Mutating a minibinder against a Bacillales DUF4872 protein

The target is a DUF4872 domain-containing protein from Bacillales, or possibly one domain of it: MKKVKTWFERSTNIEADLLLVANLMENRGTGGALFRKMYKSFLKEAQLLIEDDALTQAYHMFKDIVINWENVIELIKKVGLTQSKTFLNEASTILDKLAEQEYEAMNLLLKINMSSIHLKMIRIKIFLNMLRLYYSN

The starting binder is: ESIEKKLPRLISKIIDQEDIFLIDVLSFFLSSDDDDDDSDDSDSKKIKKIKSITKKLSKEFEKLSNSSDGSPEAYTKIHKKFISSLIDVLN

Backbone model:
Amino acid sequence: MKKVKTWFERSTNIEADLLLVANLMENRGTGGALFRKMYKSFLKEAQLLIEDDALTQAYHMFKDIVINWENVIELIKKVGLTQSKTFLNEASTILDKLAEQEYEAMNLLLKINMSSIHLKMIRIKIFLNMLRLYYSN
Amino acid sequence: ESIEKKLPRLISKIIDQEDIFLIDVLSFFLSSDDDDDDSDDSDSKKIKKIKSITKKLSKEFEKLSNSSDGSPEAYTKIHKKFISSLIDVLN
């Protein structure tokens, strides 16, 4: 829902709020770069275990997706520091590209058979290893 | 157009994309329910528990996205609860 947008509109310190948003996107796992990094690492391990061109392609797409999310995070920091419309417009453009990239990557993943119990355990083990690394921070 | 009008739209775009990705990833981990009634091994039981936990937390994310008090911190709190629950099942 859109209620998070409402609290941001009430902000009295835009720089501090944008730095908080960037930190949450980078380090706290609600999305943005961190969750995509975890998913990229899952796909890396999966493509080593399963020979499938679509899986390998999705992994490589997520490498680029992570870089683009990191770029958005840095631009959000720069908007907070400078209040520049230029950095804000750049971030918006990259987000549009990210929406296309993620849509295409998830469509590739729909073509991969991951229904066996063995493959489910591999997915879960990889995901937990990434959670363990995140949790130790 | 002023930065004060553009900034909420940028943040909305980010949040919408996060909601889409989170749902897609959770759906991916939840994958079909066609493989869980035949096996009594330890891995099969853990998968059932993980499916249950993931469904509950997906519902909590939905409730938060519809609530009046959603914030990045509230999403982080739900995510930490989800991580802790998963670690508990697999220890």
């Amino acid at each position: 829902m859109k209620k998070v947008k409402t609290w941001f509109e009430r902000s009295t310190n835009i720089e501090a709020d944008l730095l908080l948003v960037a930190n949450l996107m980078e380090n706290r796992g609600t999305g943005g770069a961190l969750f995509r990094k975890m998913y990229k690492s899952f796909l890396k391990e999966a493509q080593l275990l399963i020979e499938d061109d679509a899986l390998t392609q999705a992994y490589h797409m997520f490498k680029d997706i992570v870089i683009n999310w990191e770029n958005v995070i840095e631009l959000i920091k720069k908007v907070g520091l400078t209040q520049s419309k230029t950095f804000l417009n750049e971030a918006s453009t990259i987000l549009d590209k990210l929406a296309e990239q993620e849509y295409e990557a998830m469509n590739l993943l729909l073509k991969i058979n991951m229904s066996s119990i063995h493959l489910k355990m591999i997915r879960i083990k990889i995901f937990l290893n990434m959670l363990r690394l995140y949790y130790s921070n | 157009e002023s930065i004060e009008k553009k900034l909420p739209r940028l943040i909305s775009k980010i949040i919408d994309q996060e909601d889409i990705f989170l749902i897609d990833v959770l759906s991916f981990f939840l994958s079909s329910d066609d493989d869980d009634d035949d096996s009594d091994d330890s891995d099969s039981k853990k998968i059932k528990k993980i499916k249950s936990i993931t469904k509950k937390l997906s519902k909590e994310f939905e409730k938060l996205s519809n609530s009046s008090d959603g914030s990045p911190e509230a999403y982080t709190k739900i995510h930490k609860k989800f991580i802790s629950s998963l670690i508990d099942v697999l220890n």

Nothing here was measured in a lab: every structure and every effect on binding is a computed prediction.

Predicted binding by the F21->L variant trails that of the running best, the starting design, which stays in place. F21 sits in the binder's first helix, its ring surrounded by the target's F35, R36, Y39 and F62. With leucine there, the complex cannot be placed reliably, so there are no new contacts to read. Presumably this aromatic pocket needs more than a smaller aliphatic side chain offers.

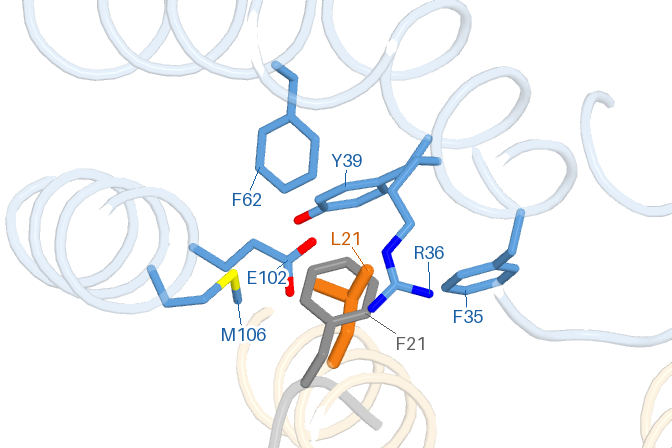
F21->L is shown near the target's F35, R36, Y39 and F62, with the old side chain gray, the new one orange and target residues blue. Here and below, any dashes link polar atoms that lie close in one sampled model; the text follows the consensus of the predictions, so the two can differ.

As for P8->D, the binder is expected to bind better, and this becomes the running best. The proline, in the first helix, only rested against the target's E9. Aspartate lies along the target's K5, T6 and F8 and hydrogen bonds to the backbone of W7, F8 and E9. Those residues begin a target helix, where exposed amides welcome a carboxylate. That capping probably outweighs the like charge of E9 nearby.

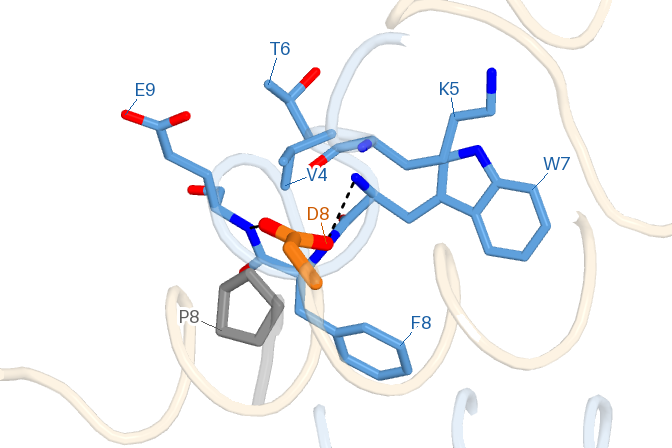
P8->D is shown beside the target's V4 through E9.

The next trial is Q17->L/S31->Y. Predicted affinity worsens sharply, and neither mutation is kept. Q17, in the first helix, lay against the target's W69 and A99 and hydrogen bonded to E102, while the binder's loop residue S31 had no steady contact. The variant yields no trustworthy complex, so the contacts cannot tell us which mutation does the damage.

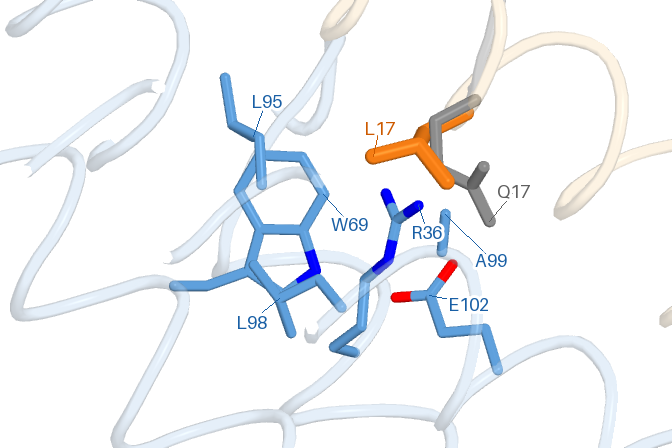
Q17->L is shown with the target's W69, L95, A99 and E102.

The D16->Y/F29->V variant is modelled as the stronger binder and becomes the running best. In the first helix, Y16 trades a salt bridge with the target's K2 for simple contact with it. V29 keeps the phenylalanine's contacts with the target's F42, I124 and F127 but gives up R123, which now touches the binder's F28 and hydrogen bonds to its backbone. The smaller side chain may let this end of the helix settle, though the two mutations share the credit.

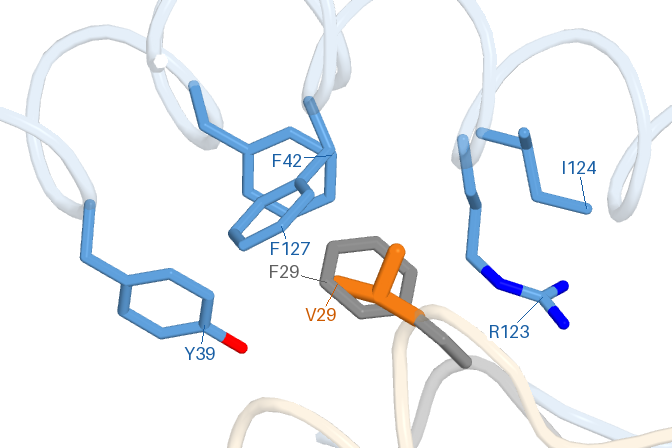
F29->V is shown among the target's F42, R123, I124 and F127.

E4->K/K6->E/T76->D/L86->I is estimated to boost binding, and all four are carried forward. In the first helix, K4 keeps its contacts with the target's F8, E9 and I14 and adds a hydrogen bond to the backbone of S11, while E6 forms a salt bridge with the target's K85. In the third, D76 pairs with the target's R28, and I86 loses touch with L131. Better charge matching is a plausible explanation, but no one mutation is isolated.

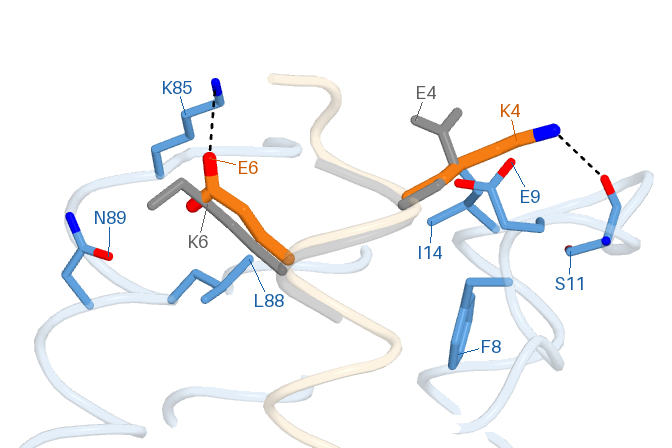
E4->K and K6->E are shown with the target's F8, E9, S11, I14 and K85.

Computed binding by the D8->S/V29->I/L30->Y/D76->N variant falls far behind the running best, so it is set aside. S8 still hydrogen bonds to the target's backbone, but no longer at E9, and it lacks a charge to offer the helix end. I29 leaves the target's F42 for R123, Y30 only grazes I124 and F127, and N76 loses both L24 and the R28 salt bridge. Removing the two carboxylates may well matter, though any of the four could contribute.

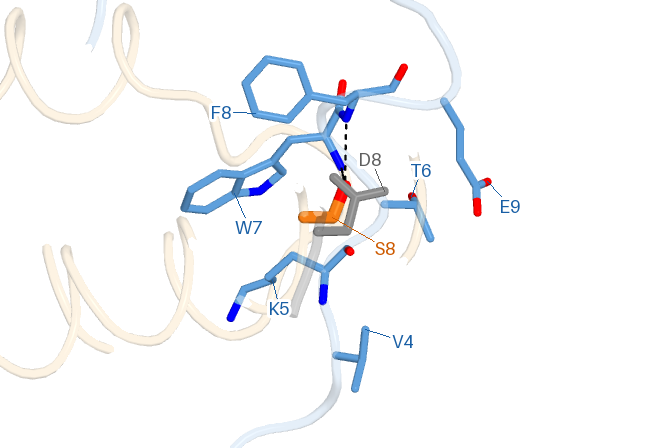
D8->S is shown beside the target's K5, T6, W7, F8 and E9.

With V29->E/L64->E/P72->N/I83->L, the binder is predicted to bind much worse, and the running best stands. E29 gains a salt bridge with the target's R123 but loses F42, bringing a charge to a largely hydrophobic patch. E64, in the second helix, loses a backbone hydrogen bond to the target's K5. In the third, N72 lets go of the target's W7, while L83 adds L131. The binder also shifts, which makes blame hard to assign.

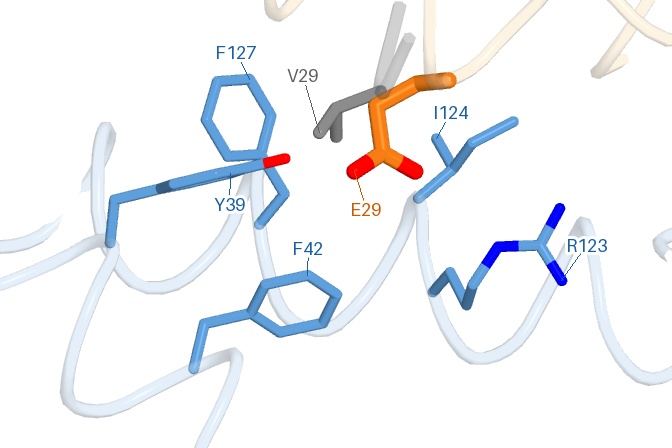
V29->E is shown among the target's F42, R123, I124 and F127.

Next comes Q17->I/D69->E. Computed affinity improves, and both mutations join the running best. I17 gives up the hydrogen bond to the target's E102, keeps W69 and A99, and adds L95, a nonpolar setting that should suit it. The binder's loop residue E69 only brushes the target's R10, much as aspartate did. Leucine at 17 fared very badly alongside S31->Y, so hydrophobicity is no guarantee; side-chain shape or the accompanying mutations could explain the difference.

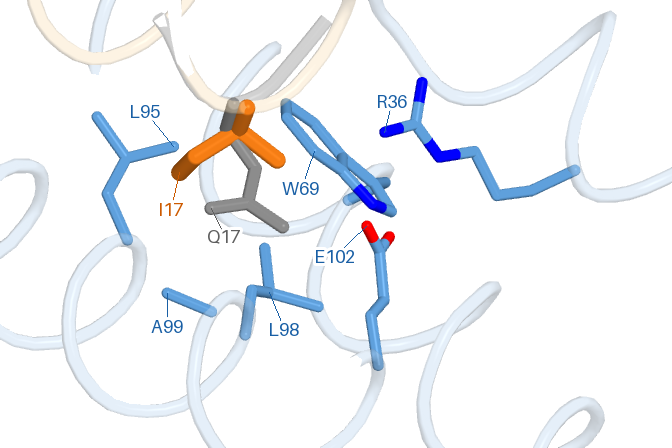
Q17->I is shown with the target's W69, L95, A99 and E102.

The E18->D/I50->Q variant comes out as the weaker binder in prediction and is dropped. From the first helix, E18 reached into a target loop, hydrogen bonding to T30 and the backbone of G31. D18 instead bonds to the backbone of G32 and forms a salt bridge with R36. In the second helix, position 50 moves from faint contact with the target's L128 and L131 to L110, and the binder as a whole shifts.

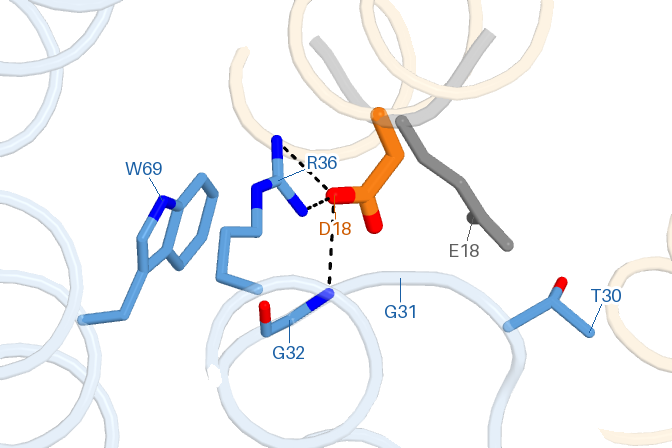
E18->D is shown near the target's T30, G31, G32 and R36.

E18->D alone is estimated to diminish binding, so glutamate stays. The same exchange appears, with the target's T30 lost and G32 and R36 gained, and the binder's second helix also loses contacts with the target's L128 and F127. The charge is unchanged, so I read this as a matter of reach: the extra methylene gets the carboxylate to T30, and a new salt bridge does not compensate.

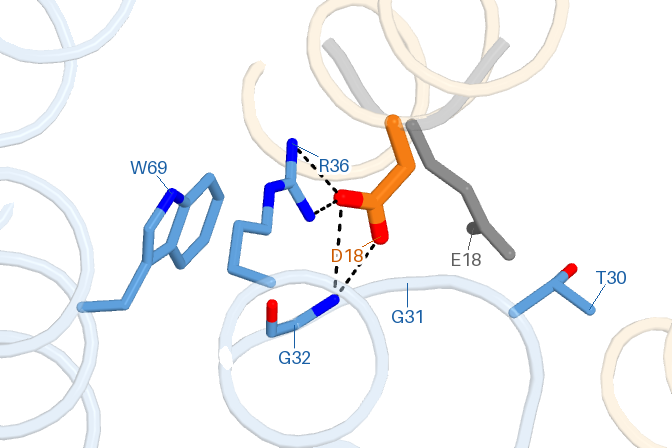
E18->D is shown with the target's T30 to G32 loop and R36.

Predicted binding by the E18->D/I50->L/Y75->D/I83->L variant trails the running best, and none of it is kept. D18 behaves as before, and L50 scarcely reaches the target's L128. In the third helix, D75 abandons the tyrosine's contacts with the target's W7 and L24, and L83 swaps Y135 for T30 and L131. Since D18 is unfavorable by itself, we learn only that the other three together do not rescue it.

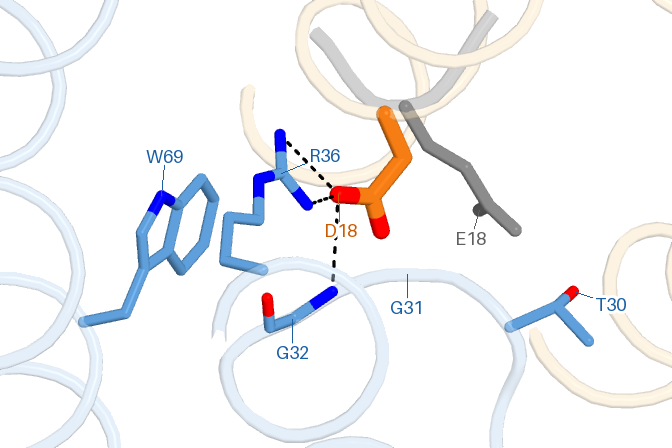
E18->D is shown beside the target's T30, G31, G32 and R36.

As for I83->V, the binder is expected to bind worse, and isoleucine remains. Both side chains touch the target's Y135 from the third helix, so the local contacts do not explain the result. Farther off, the binder's E18 loses its bond to the target's G31 backbone and L22 leaves F35, hinting that one missing methyl group may alter how the helices sit.

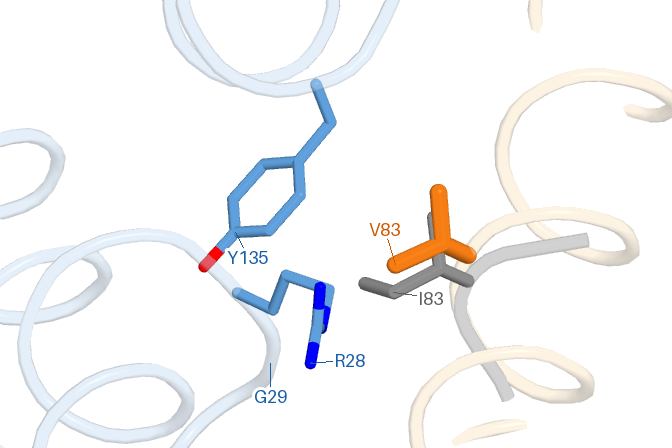
I83->V is shown with the target's R28, G29 and Y135.

The next mutation is F21->T. Modelled affinity worsens, and the running best is unchanged. Threonine keeps contact with the target's R36 and hydrogen bonds to E102, but it loses F35, Y39, F62 and M106. As with leucine, the likely trouble is an underfilled pocket, and a polar contact at its edge seems a poor substitute for the ring.

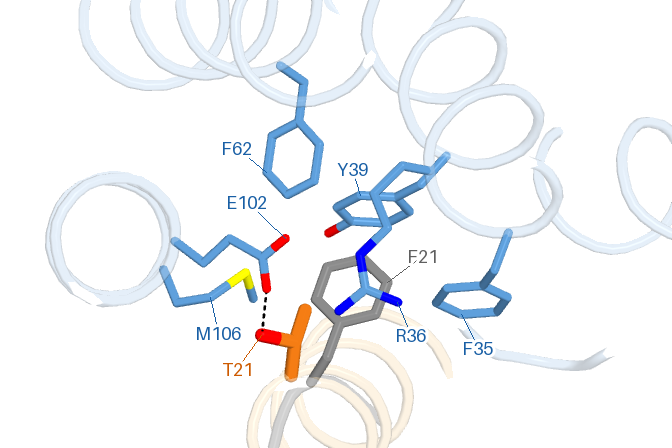
F21->T is shown among the target's F35, R36, Y39, F62, E102 and M106.

The D8->W/G70->V/S71->L/E73->I variant is predicted to be a far weaker binder and is discarded. Tryptophan cannot cap the target helix as aspartate does, and it moves toward the target's M1, V4 and K5. In the binder's loop, V70 loses the glycine's backbone bond to the target's R10, and L71 meets K3 and V4. I73 escapes the like charge of the target's D17 but only skims L20 and L24. The binder shifts, and the lost cap is one suspect among several.

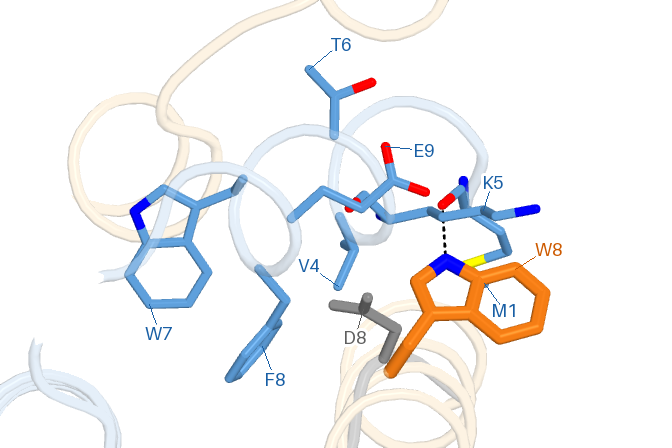
D8->W is shown with the target's M1 and V4 through E9.

K13->N/I14->L/D41->S/D43->L is estimated to reduce binding and is not carried forward. In the first helix, K13 hydrogen bonded to the target's S92, lay along L95 and made a salt bridge with D96; asparagine manages only a hydrogen bond to D96. L14 keeps the target's M25 but also loses L95. The binder's loop residue S41 makes no steady contact, and L43, in the second helix, trades the target's L128 for M121. The thinner coverage around L95 and D96 may be the cost.

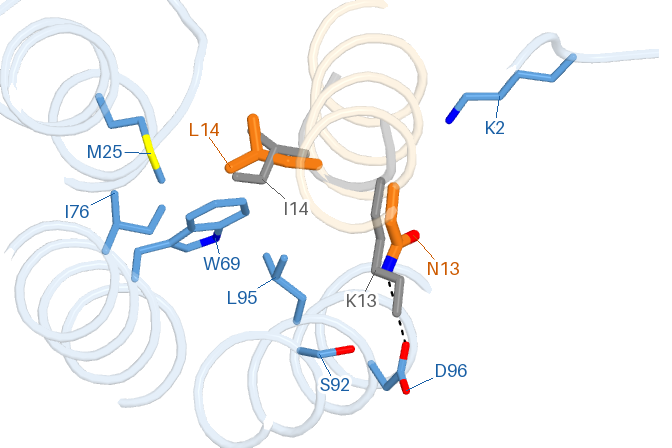
K13->N and I14->L are shown with the target's M25, S92, L95 and D96.

Computed binding by the E6->M/L7->A/Y16->D/L90->H variant lags far behind, leaving the running best in place. M6 cannot form the salt bridge with the target's K85, and A7 keeps F8 but no longer reaches L18 or L88. Position 16 has no steady contact either way. At the end of the third helix, H90 exchanges the target's L131 for L128 and hydrogen bonds to R132. A cavity at 7 and a lost charge pair are reasonable explanations, though neither is tested alone.

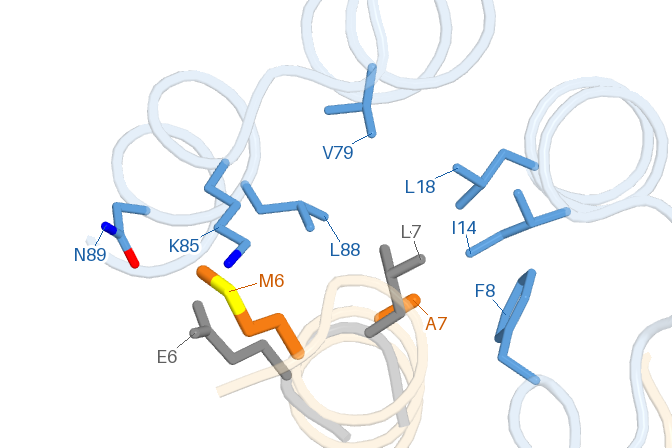
E6->M and L7->A are shown with the target's F8, L18, K85 and L88.

With F21->N/E69->G/G70->E/L90->K, the binder is expected to bind much worse, and the variant is rejected. The mutations remove the ring from the aromatic pocket, alter the binder loop beside the target's R10, and put a positive charge where L90 met the target's L131 and R132. No reliable complex emerges. The earlier losses at 21 make asparagine a natural suspect, but the others may contribute.

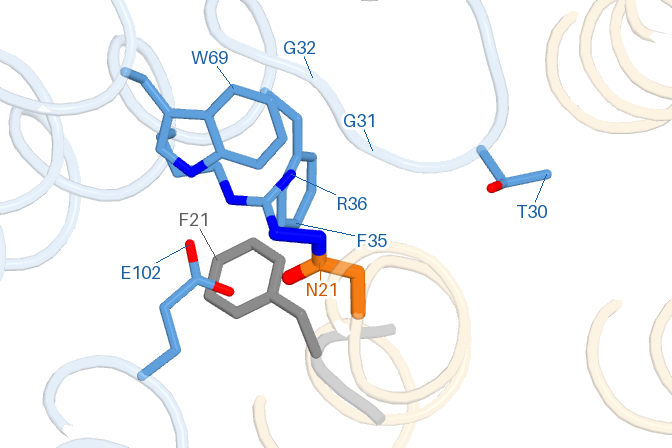
F21->N is shown near the target's F35, R36, W69 and E102.

The best design overall carries E4->K/K6->E/P8->D/D16->Y/Q17->I/F29->V/D69->E/T76->D/L86->I. It is predicted to bind far better than the start, with a confidently modelled interface: ESIKKELDRLISKIIYIEDIFLIDVLSFVLSSDDDDDDSDDSDSKKIKKIKSITKKLSKEFEKLSNSSEGSPEAYDKIHKKFISSIIDVLN

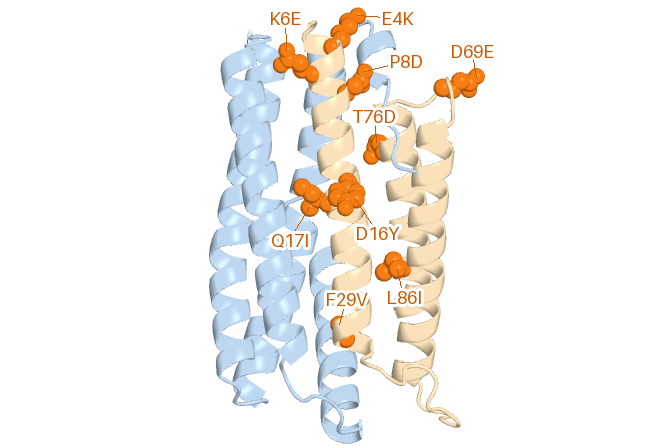
The final complex is shown with the target pale blue, the binder pale orange and the side chains that differ from the start as orange spheres.

The predictions favor a binder whose first helix carries most of the interface. The clearest preferences come from single mutations: phenylalanine at 21 for the target's F35, Y39 and F62 pocket, aspartate at 8 for the backbone of the target's W7 to E9, and glutamate at 18, long enough to reach the target's T30. On the third helix, isoleucine is preferred to valine at 83, beside the target's Y135.

With less certainty, because these positions changed in groups, the predictions favor nonpolar L7, I14, I17 and V29 against the target's hydrophobic patches, along with complementary charges: binder K4 near target E9, and binder E6, K13 and D76 paired with target K85, D96 and R28. They argue against shrinking the side chains at 18, 21 and 83, and more tentatively against removing the carboxylate at 8 or placing one at 29. A new salt bridge or hydrogen bond is a doubtful bargain here when it costs a well-fitted existing contact.